Interviewer: The target is a BMC domain-containing protein from unclassified Caudoviricetes, possibly just one domain of it: MMGRMQVKDVESTKRVLSMADDQSKLILTEALGSGVAVIEVAGSSYSAYASIVLDKESAVILGERLIEFGSQP

The starting antibody Fv, with heavy chain (HC) and light chain (LC) each numbered sequentially, is: VH: EVQLVESGGGVVQPGRSLRLSCAASEFDFFFYPMHWVRQAPGKGLEWVALITLMGGIIYYADSVKGRFTISRDNSKNTLYLQMNSLRAEDTAVYYCARDEYSSDSGSHALGVWGQGTTVTVSS VL: EIVMTQSPAFMSATPGDKVNISCKASQDVSSFLNWYQQKPGEAAIFIIQEASKLQPGISPRFSGSGYGTDFTLTINNIESEDAAYYFCLQTHDTPFTFGGGTKVEIK

Co-folded model of the target and the binder:
């Protein structure tokens, strides 16, 4: 069983999407009004931590590719 | 130059609370995980807590779990440590530190340190 | 929790000496081992990242080596300004853990 997505507004200034499986966690956070979002991935150890900052253009590109994949039969 | 300046230390009785602040300047605070580290008088260094860019991932040392809360306000370039239920063992100089994350290797380090703020917990 | 053991706890050196400080991890930390210098009453200064990567502004007299569990900080041609405590830090996993430190004095 792979990761399960959960969408959660934590504060009026943030929107958080999280997903986890047994070994890792992915967190997408947008600071509302900032113009950027952050993807963070962590594993069972902090040495597996990674992050990337997305501007709006990059976020659109990534989102379009994910929708394409998810829409496949 | 990159700077971290801690404040909020003082002398308090056991069971009381303090809030530490760490003001960051001359770098883009948003892009760095941040840490608290402490050093008891005459003792070695102890890592206390970390918080990632938007607070999505937080870890604590076992010695402070449930009593301390790390947080950050990226609009103010400030890191915080709320310390509740203080004990004599929490007496230390508290440093904030910037995580030098390398995406190429996955390496982390505490590369930039503040000057420290002293917390003394005594009757 | 990963225990970091430093040795020696204390040493005295003469200017010009080559000094080695050992740091041993209780588990494999890969290359995620860092070195720091700390003088009394001051915050630590970051010397080496990832076992061997010397930081900008740090004298090339400092070097680091090791992988896995056994690591060494080397100070060549030691000078009086190098008198300090030296600490290793593993960042492979939380809790991050420091070695107990090595006090270096210069005679």
């Amino acid at each position: 069983m792979m990761g399960r997505m959960q969408v959660k507004d934590v504060e009026s200034t943030k929107r958080v999407l999280s997903m986890a499986d047994d070994q890792s966690k992915l967190i997408l956070t947008e600071a509302l009004g900032s113009g950027v979002a952050v993807i963070e991935v962590a594993g069972s150890s902090y040495s597996a931590y990674a992050s990337i900052v997305l501007d709006k253009e990059s976020a659109v590109i990534l989102g379009e590719r994910l929708i394409e994949f998810g829409s496949q039969p | 130059e990159v700077q971290l300046v801690e404040s909020g230390g003082g002398v308090v009785q056991p069971g009381r609370s303090l809030r530490l602040s760490c003001a960051a300047s001359e770098f883009d605070f948003f892009f760095y995980p941040m840490h608290w580290v402490r050093q008891a008088p005459g003792k070695g260094l102890e890592w206390v807590a970390l918080i990632t860019l938007m607070g999505g991932i937080i870890y604590y040392a076992d010695s402070v779990k449930g009593r301390f809360t790390i947080s950050r306000d990226n609009s103010k370039n400030t890191l915080y440590l709320q310390m509740n239920s203080l004990r004599a063992e929490d007496t230390a100089v508290y440093y904030c530190a910037r995580d030098e994350y390398s995406s190429d290797s996955g390496s982390h380090a505490l590369g930039v340190w503040g000057q420290g703020t002293t917390v003394t917990v005594s009757s | 929790e990963i225990v970091m053991t430093q040795s020696p706890a204390f040493m005295s050196a003469t200017p010009g000496d080559k000094v080695n400080i050992s740091c041993k991890a209780s588990q494999d930390v890969s290359s995620f081992l860092n070195w720091y210098q700390q003088k009394p009453g001051e915050a630590a200064i970051f010397i080496i990242q990832e076992a061997s990567k010397l930081q900008p502004g740090i004298s090339p007299r400092f070097s680091g080596s090791g992988y896995g569990t056994d690591f060494t900080l080397t100070i060549n041609n030691i000078e009086s300004e190098d008198a300090a405590y030296y600490f290793c830090l593993q960042t492979h996993d939380t809790p991050f853990t420091f070695g107990g430190g090595t006090k270096v004095e210069i005679k």

Designer: None of these binders has been made or tested, so every structure and outcome is a prediction.

Interviewer: The first trial combines HC Thr52→Trp, Met54→Leu and His108→Ile. Thr52 hydrogen-bonds to target Glu40 and touches Tyr49. Met54 lies against target Thr29, Ala31 and Val38, its backbone bonding to Lys14. His108 rests on target Tyr46 and Tyr49. What happens?

Designer: The variant ranks worse than the start, with no reliable placement on the target. Tryptophan may be too large for the threonine's spot, though any of the three could be responsible.

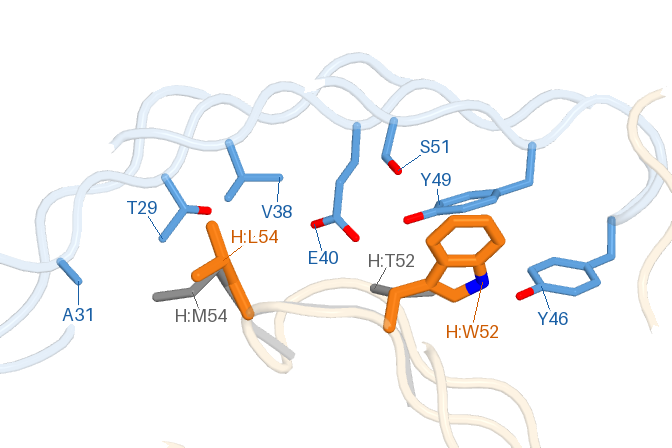
HC Met54→Leu and Thr52→Trp, overlaid on the earlier pose near target Val38, Glu40 and Tyr49, with old side chains gray, new ones orange and target residues blue. Here and below, any dashes link polar atoms that lie close in one sampled model; the description keeps to bonds found in a majority of the models.

Interviewer: HC Leu50 and Tyr59 both touch target Tyr46, while LC Phe32 meets target Ser47. What about HC Leu50→Tyr and Tyr59→Arg with LC Phe32→Ala?

Designer: That set is expected to hurt, and it yields no trustworthy pose. A ring at HC 50 might crowd the target's tyrosine, while alanine gives up most of the surface at LC 32.

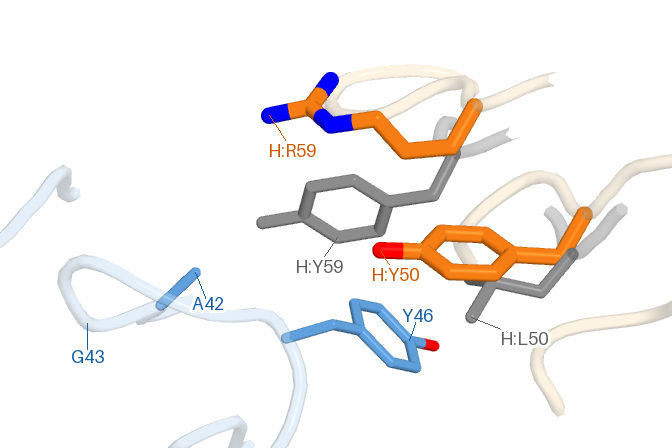
HC Leu50→Tyr and Tyr59→Arg beside target Ala42, Gly43 and Tyr46.

Interviewer: Next come HC Phe31→Tyr, which sits against target Val53, and HC Leu50→Ile, beside target Tyr46.

Designer: The ranking is about the same, so the start remains the running best. Both new residues keep those contacts, probably because their sizes change little, although LC His92 loses a backbone hydrogen bond to target Ser47.

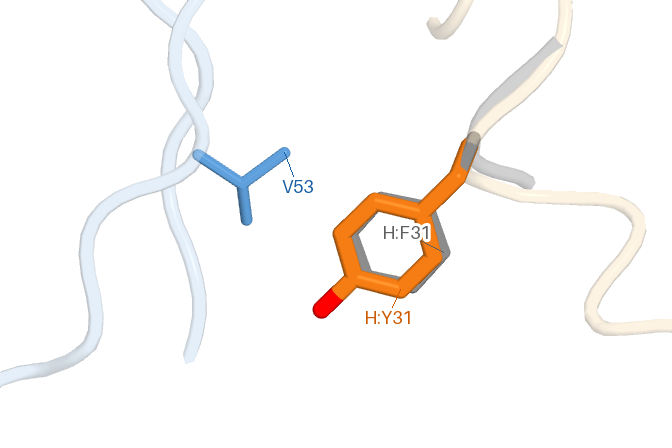
HC Phe31→Tyr next to target Val53.

Interviewer: How about HC Leu53→Ile with LC His92→Asp and Asp93→Gln? Leu53 touches target Val38 and bonds through its backbone to Glu40. His92 hydrogen-bonds to target Ser47, and Asp93 leans on target Ser45.

Designer: They make little difference. Ile53 keeps target Val38 but drops the backbone bond, Asp92 still bonds to target Ser47, and Gln93 only grazes target Ser45. Gains elsewhere, including a bond from HC His108 to target Tyr49's backbone, may offset the losses.

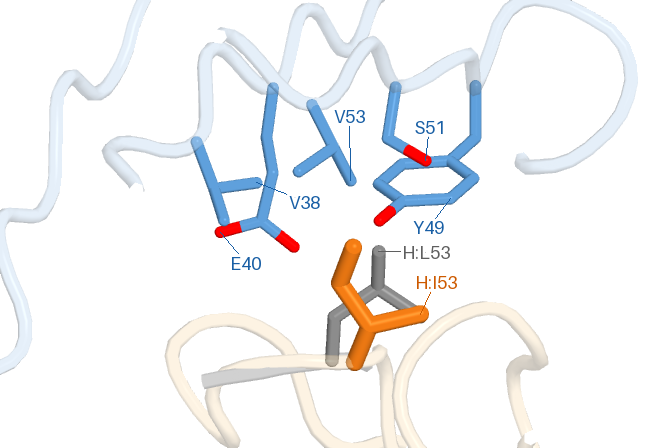
HC Leu53→Ile among target Val38, Glu40, Tyr49, Ser51 and Val53.

Interviewer: Suppose HC Leu50→Phe, at target Tyr46, is paired with LC Asp93→Glu, at target Ser45.

Designer: The pair ranks worse, and its pose is uncertain. Both aromatics at HC 50 appear in poorer variants while isoleucine is tolerated, which suggests limited room. Neither ring is tried alone, however.

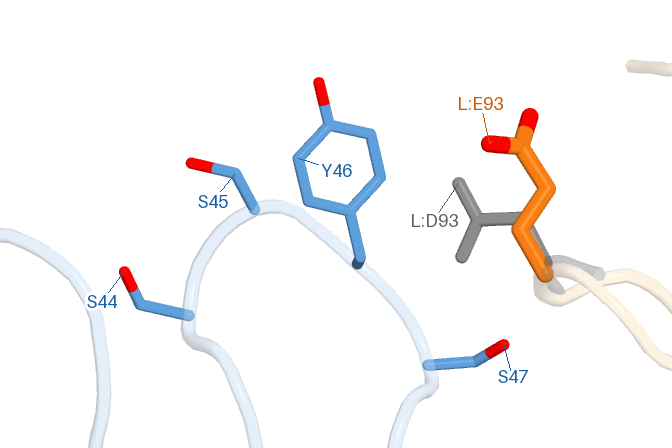
LC Asp93→Glu near target Ser44, Ser45, Tyr46 and Ser47.

Interviewer: HC Pro33 only brushes target Tyr46 and Tyr49. What if Pro33→Leu joins HC Leu53→Met, by target Val38 and Glu40, and LC His92→Leu, by target Ser47?

Designer: The prediction is that they hurt. No dependable complex emerges, so contacts cannot say why. Losing proline's rigidity could alter the first heavy-chain loop, but that is a guess.

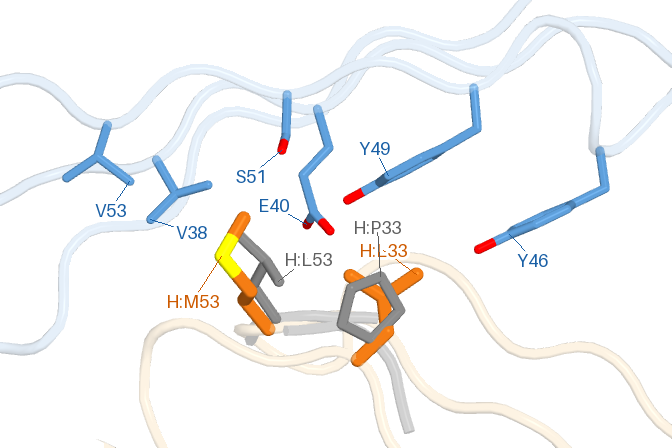
HC Leu53→Met and Pro33→Leu facing target Val38, Glu40, Tyr46 and Tyr49.

Interviewer: And HC Tyr59→Lys with LC Phe32→Tyr, replacing rings that touch target Tyr46 and Ser47, respectively?

Designer: This one ranks about level with the running best. Lys59 finds no lasting partner, while Tyr32 stays against target Ser47. LC His92 adds a bond to that serine, and HC Leu53 loses its bond to target Glu40. The ring at HC 59 seems dispensable.

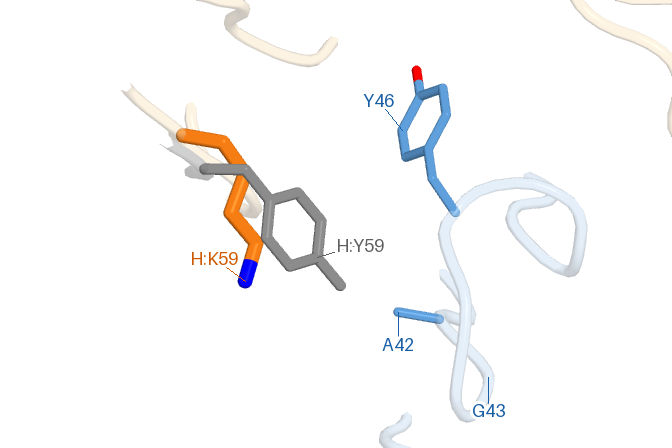
HC Tyr59→Lys near target Ala42, Gly43 and Tyr46.

Interviewer: Take HC Tyr101→Phe and His108→Phe with LC Thr91→His. Tyr101 bonds to target Tyr49's backbone and touches Ala50. His108 contacts target Tyr46 and Tyr49, and Thr91 scarcely reaches target Ser47.

Designer: Again the ranking hardly moves. Lacking a hydroxyl, Phe101 simply rests against target Tyr49. Phe108 keeps target Tyr46, and His91 remains peripheral. Backbone bonds from HC Leu53 and LC His92 also disappear, so neither those nor the hydroxyl looks essential.

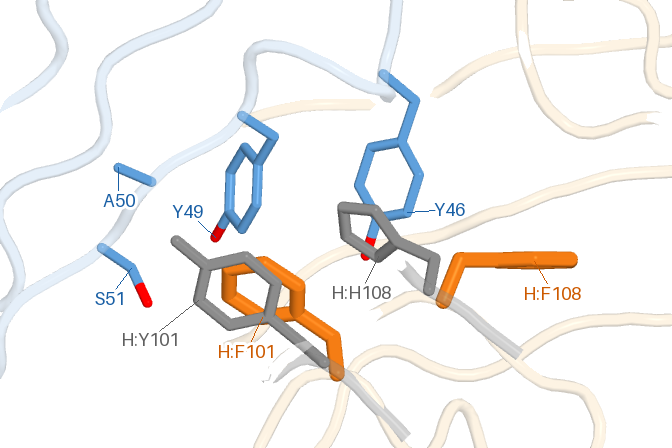
HC Tyr101→Phe and His108→Phe around target Tyr46, Tyr49 and Ala50.

Interviewer: HC Tyr59→Ile and LC Phe96→Tyr both change neighbors of target Tyr46. How do they fare?

Designer: No real change is expected. Both still touch that tyrosine. LC Thr94 gains bonds to target Ser45's backbone, while HC Phe30 and Leu53 lose their hold on target Val36 and Val38, respectively. It looks like an even trade.

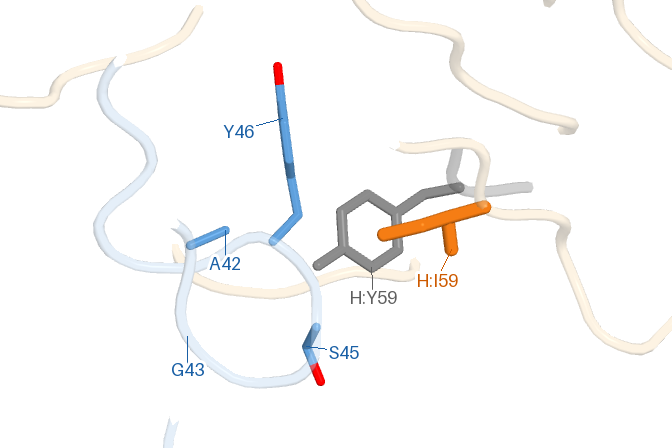
HC Tyr59→Ile beside target Ala42, Gly43, Ser45 and Tyr46.

Interviewer: Now HC Phe30→Leu, Gly56→Glu and Tyr101→Met. Phe30 covers target Val36, Val38 and Val53. Gly56 hardly touches target Ile27 and Glu40, and Tyr101 meets target Tyr49's backbone and Ala50.

Designer: This ranks far better and becomes the running best, with all three carried forward. Glu56 forms a salt bridge with target Lys14 and lies against Val16 and Ile27. Leu30 only skims the valines, and Met101 keeps just target Ala50. Glutamate is the likeliest contributor, since it supplies a complementary charge and carbon surface where glycine has no side chain. Still, it is not isolated, and HC His108 gains a bond to target Tyr49's backbone too.

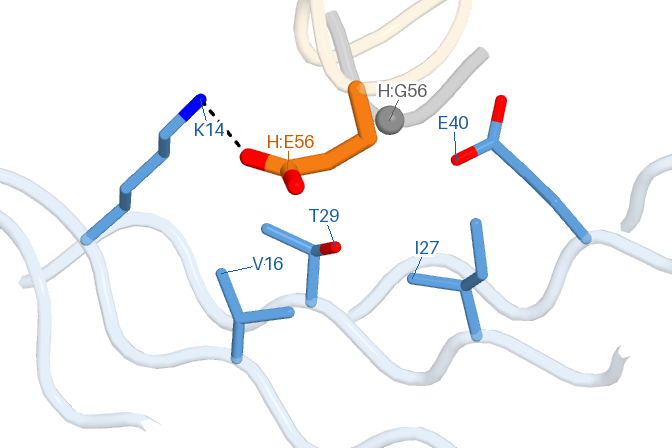
HC Gly56→Glu among target Lys14, Val16, Ile27, Thr29 and Glu40.

Interviewer: On that design, what do HC Met54→Ser and His108→Ile do? Met54 spans target Thr29, Ala31 and Val38, while His108 touches target Tyr46 and Tyr49 and bonds to the latter's backbone.

Designer: They are expected to hurt. Ser54 keeps the backbone bond to target Lys14 and adds a bond to Glu40, but no longer reaches Ala31 or Val38. Ile108 retains only target Tyr46, and HC Asp99 loses its bond to that residue. Reduced nonpolar contact at HC 54 and lost hydrogen bonding around HC 108 could both matter.

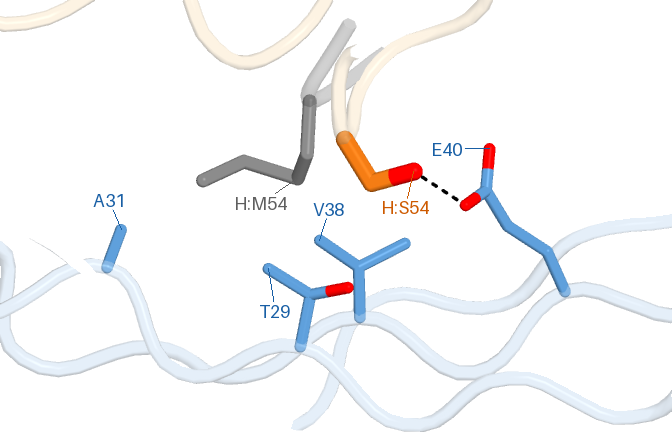
HC Met54→Ser near target Thr29, Ala31, Val38 and Glu40.

Interviewer: What about HC Leu30→Met, at the edge of the target's valines, plus Glu56→Gly, where the glutamate meets target Lys14, Val16 and Ile27?

Designer: The result ranks far worse. Met30 picks up target Val36, but glycine loses the salt bridge and nearly all the neighboring contact. That strengthens the case for Glu56, although position 30 changes alongside it both times.

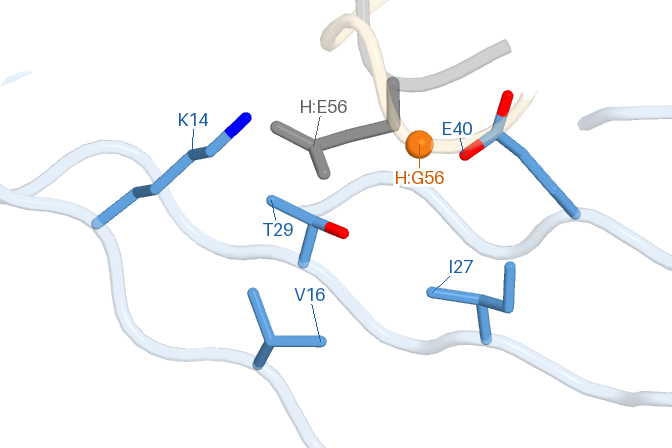
HC Glu56→Gly opposite target Lys14, Val16 and Ile27.

Interviewer: Consider HC Asp99→Glu and His108→Lys. Asp99 hydrogen-bonds to target Tyr46, and His108 lies against target Tyr46 and Tyr49, bonding to Tyr49's backbone.

Designer: Together they rank better, and both enter the running best. Glu99 keeps the hydrogen bond and now also presses against target Tyr46. Lys108 touches both tyrosines and bonds to the backbones of target Ser47 and Tyr49, while HC Met101 leaves target Ala50. Longer, flexible side chains probably let the polar tips reach their partners while the carbons lie along the rings. The credit cannot be divided between them.

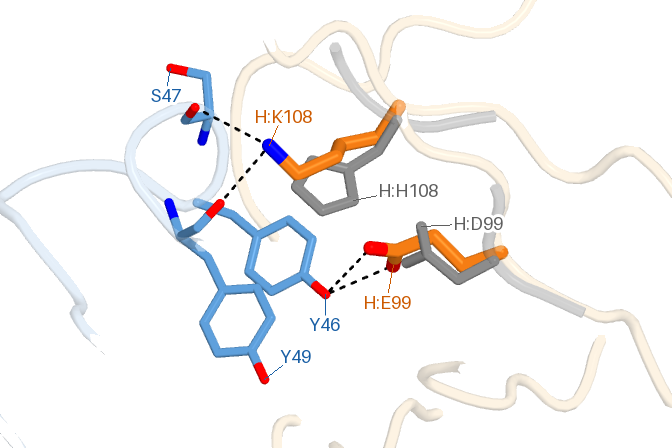
HC His108→Lys and Asp99→Glu with target Tyr46, Ser47 and Tyr49.

Interviewer: From there, try HC Pro33→Val, Ile57→Asn and Glu99→Asp. Pro33 brushes the two target tyrosines, Ile57 rests on target Ile27 and Tyr49, and Glu99 touches and bonds to target Tyr46.

Designer: That is expected to hurt a great deal. The pose shifts. Val33 contacts both tyrosines, Asn57 only grazes target Ala42 and Gly43, and Asp99 keeps just its hydrogen bond. HC Glu56 gains a salt bridge with target Lys25, but HC Thr52 and Met54 lose their bonds to target Glu40 and Lys14. Asp99 is present in the previous running best, so I suspect the lost proline or the polar residue replacing a hydrophobic contact.

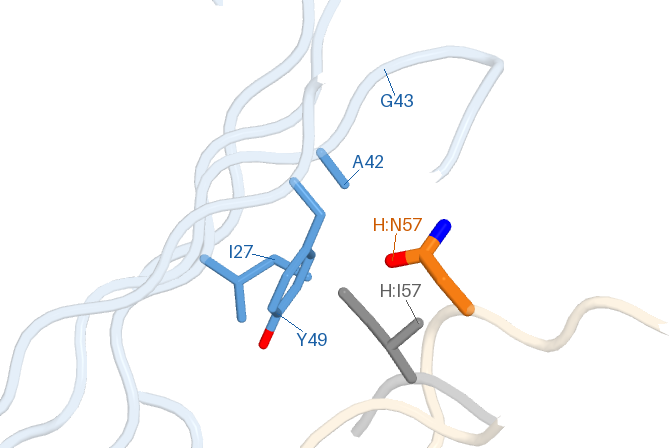
HC Ile57→Asn near target Ile27, Ala42, Gly43 and Tyr49.

Interviewer: What follows from HC Thr52→Phe, Leu53→Lys and Ile57→Leu? Thr52 meets target Glu40 and Tyr49, Leu53 lies on target Val38 and Ser51, and Ile57 on target Ile27 and Tyr49.

Designer: It ranks far worse, with the antibody displaced. Phe52 and Leu57 both settle against the target tyrosines, while Lys53 bonds to target Ser51's backbone and touches Val53. HC Glu56 loses its salt bridge to target Lys14, and HC Lys108 its bond to target Ser47. Phenylalanine cannot bond to target Glu40 as threonine does, and its bulk may push the loop aside.

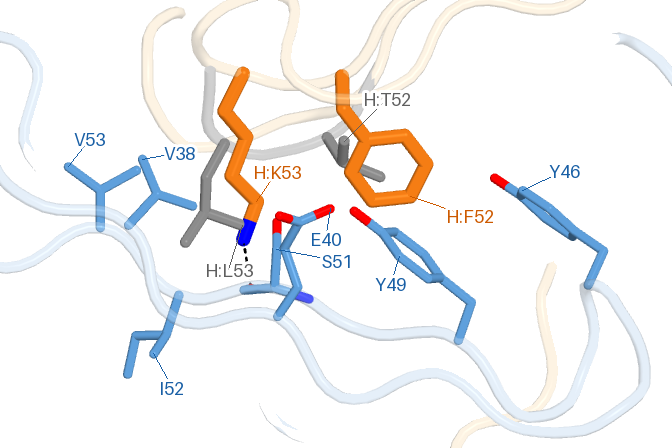
HC Leu53→Lys and Thr52→Phe by target Val38, Glu40, Tyr46, Tyr49 and Ser51.

Interviewer: And HC Thr52→Tyr, at target Glu40 and Tyr49, with LC His92→Ser, where the histidine hydrogen-bonds to target Ser47?

Designer: A large drop in rank follows, and no convincing pose. Every aromatic tried at HC 52 belongs to a poorer variant, even tyrosine with its hydroxyl, so size is a plausible cause. The serine could contribute as well.

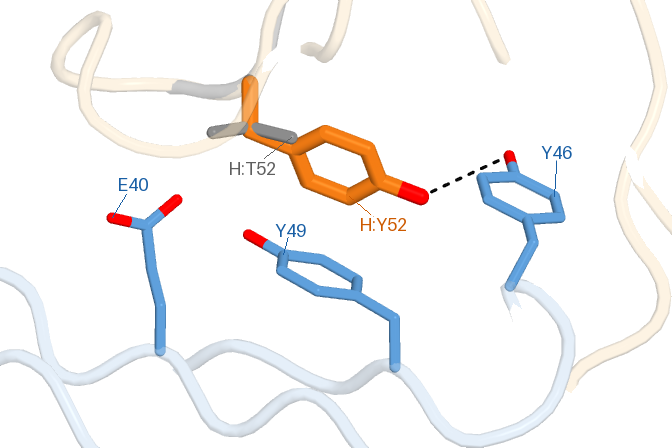
HC Thr52→Tyr beside target Glu40, Tyr46 and Tyr49.

Interviewer: Which design is best overall?

Designer: The one carrying HC Phe30→Leu, Gly56→Glu, Asp99→Glu, Tyr101→Met and His108→Lys, with LC unchanged. It ranks far better than the start, though its predicted interface is only moderately confident.

Its sequence is: VH: EVQLVESGGGVVQPGRSLRLSCAASEFDFLFYPMHWVRQAPGKGLEWVALITLMGEIIYYADSVKGRFTISRDNSKNTLYLQMNSLRAEDTAVYYCAREEMSSDSGSKALGVWGQGTTVTVSS VL: EIVMTQSPAFMSATPGDKVNISCKASQDVSSFLNWYQQKPGEAAIFIIQEASKLQPGISPRFSGSGYGTDFTLTINNIESEDAAYYFCLQTHDTPFTFGGGTKVEIK

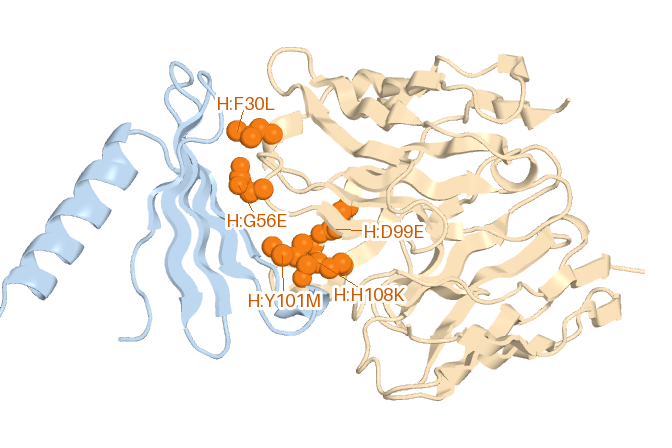
The whole final complex, with the target pale blue, the binder pale orange and side chains that differ from the start as orange spheres.

Interviewer: So what does this target want from a binder?

Designer: The predictions favor covering two areas. On the target's strands, they favor glutamate at HC 56, pairing with target Lys14 and resting on Val16 and Ile27. Around it go hydrophobic residues at HC 53, 54 and 57, and a small threonine at HC 52 for target Glu40.

Around target Tyr46, Ser47 and Tyr49, they favor long side chains with polar tips, glutamate at HC 99 and lysine at HC 108. Leucine or isoleucine suits HC 50, and LC 92 does best with a side chain that reaches and bonds to target Ser47, such as histidine or aspartate. HC 59 appears more forgiving.

Since every trial combines substitutions, the warnings are inferences: avoid aromatics at HC 50 and 52, replacing HC Pro33, glycine at HC 56, small polar residues at HC 54 and 57, and isoleucine at HC 108.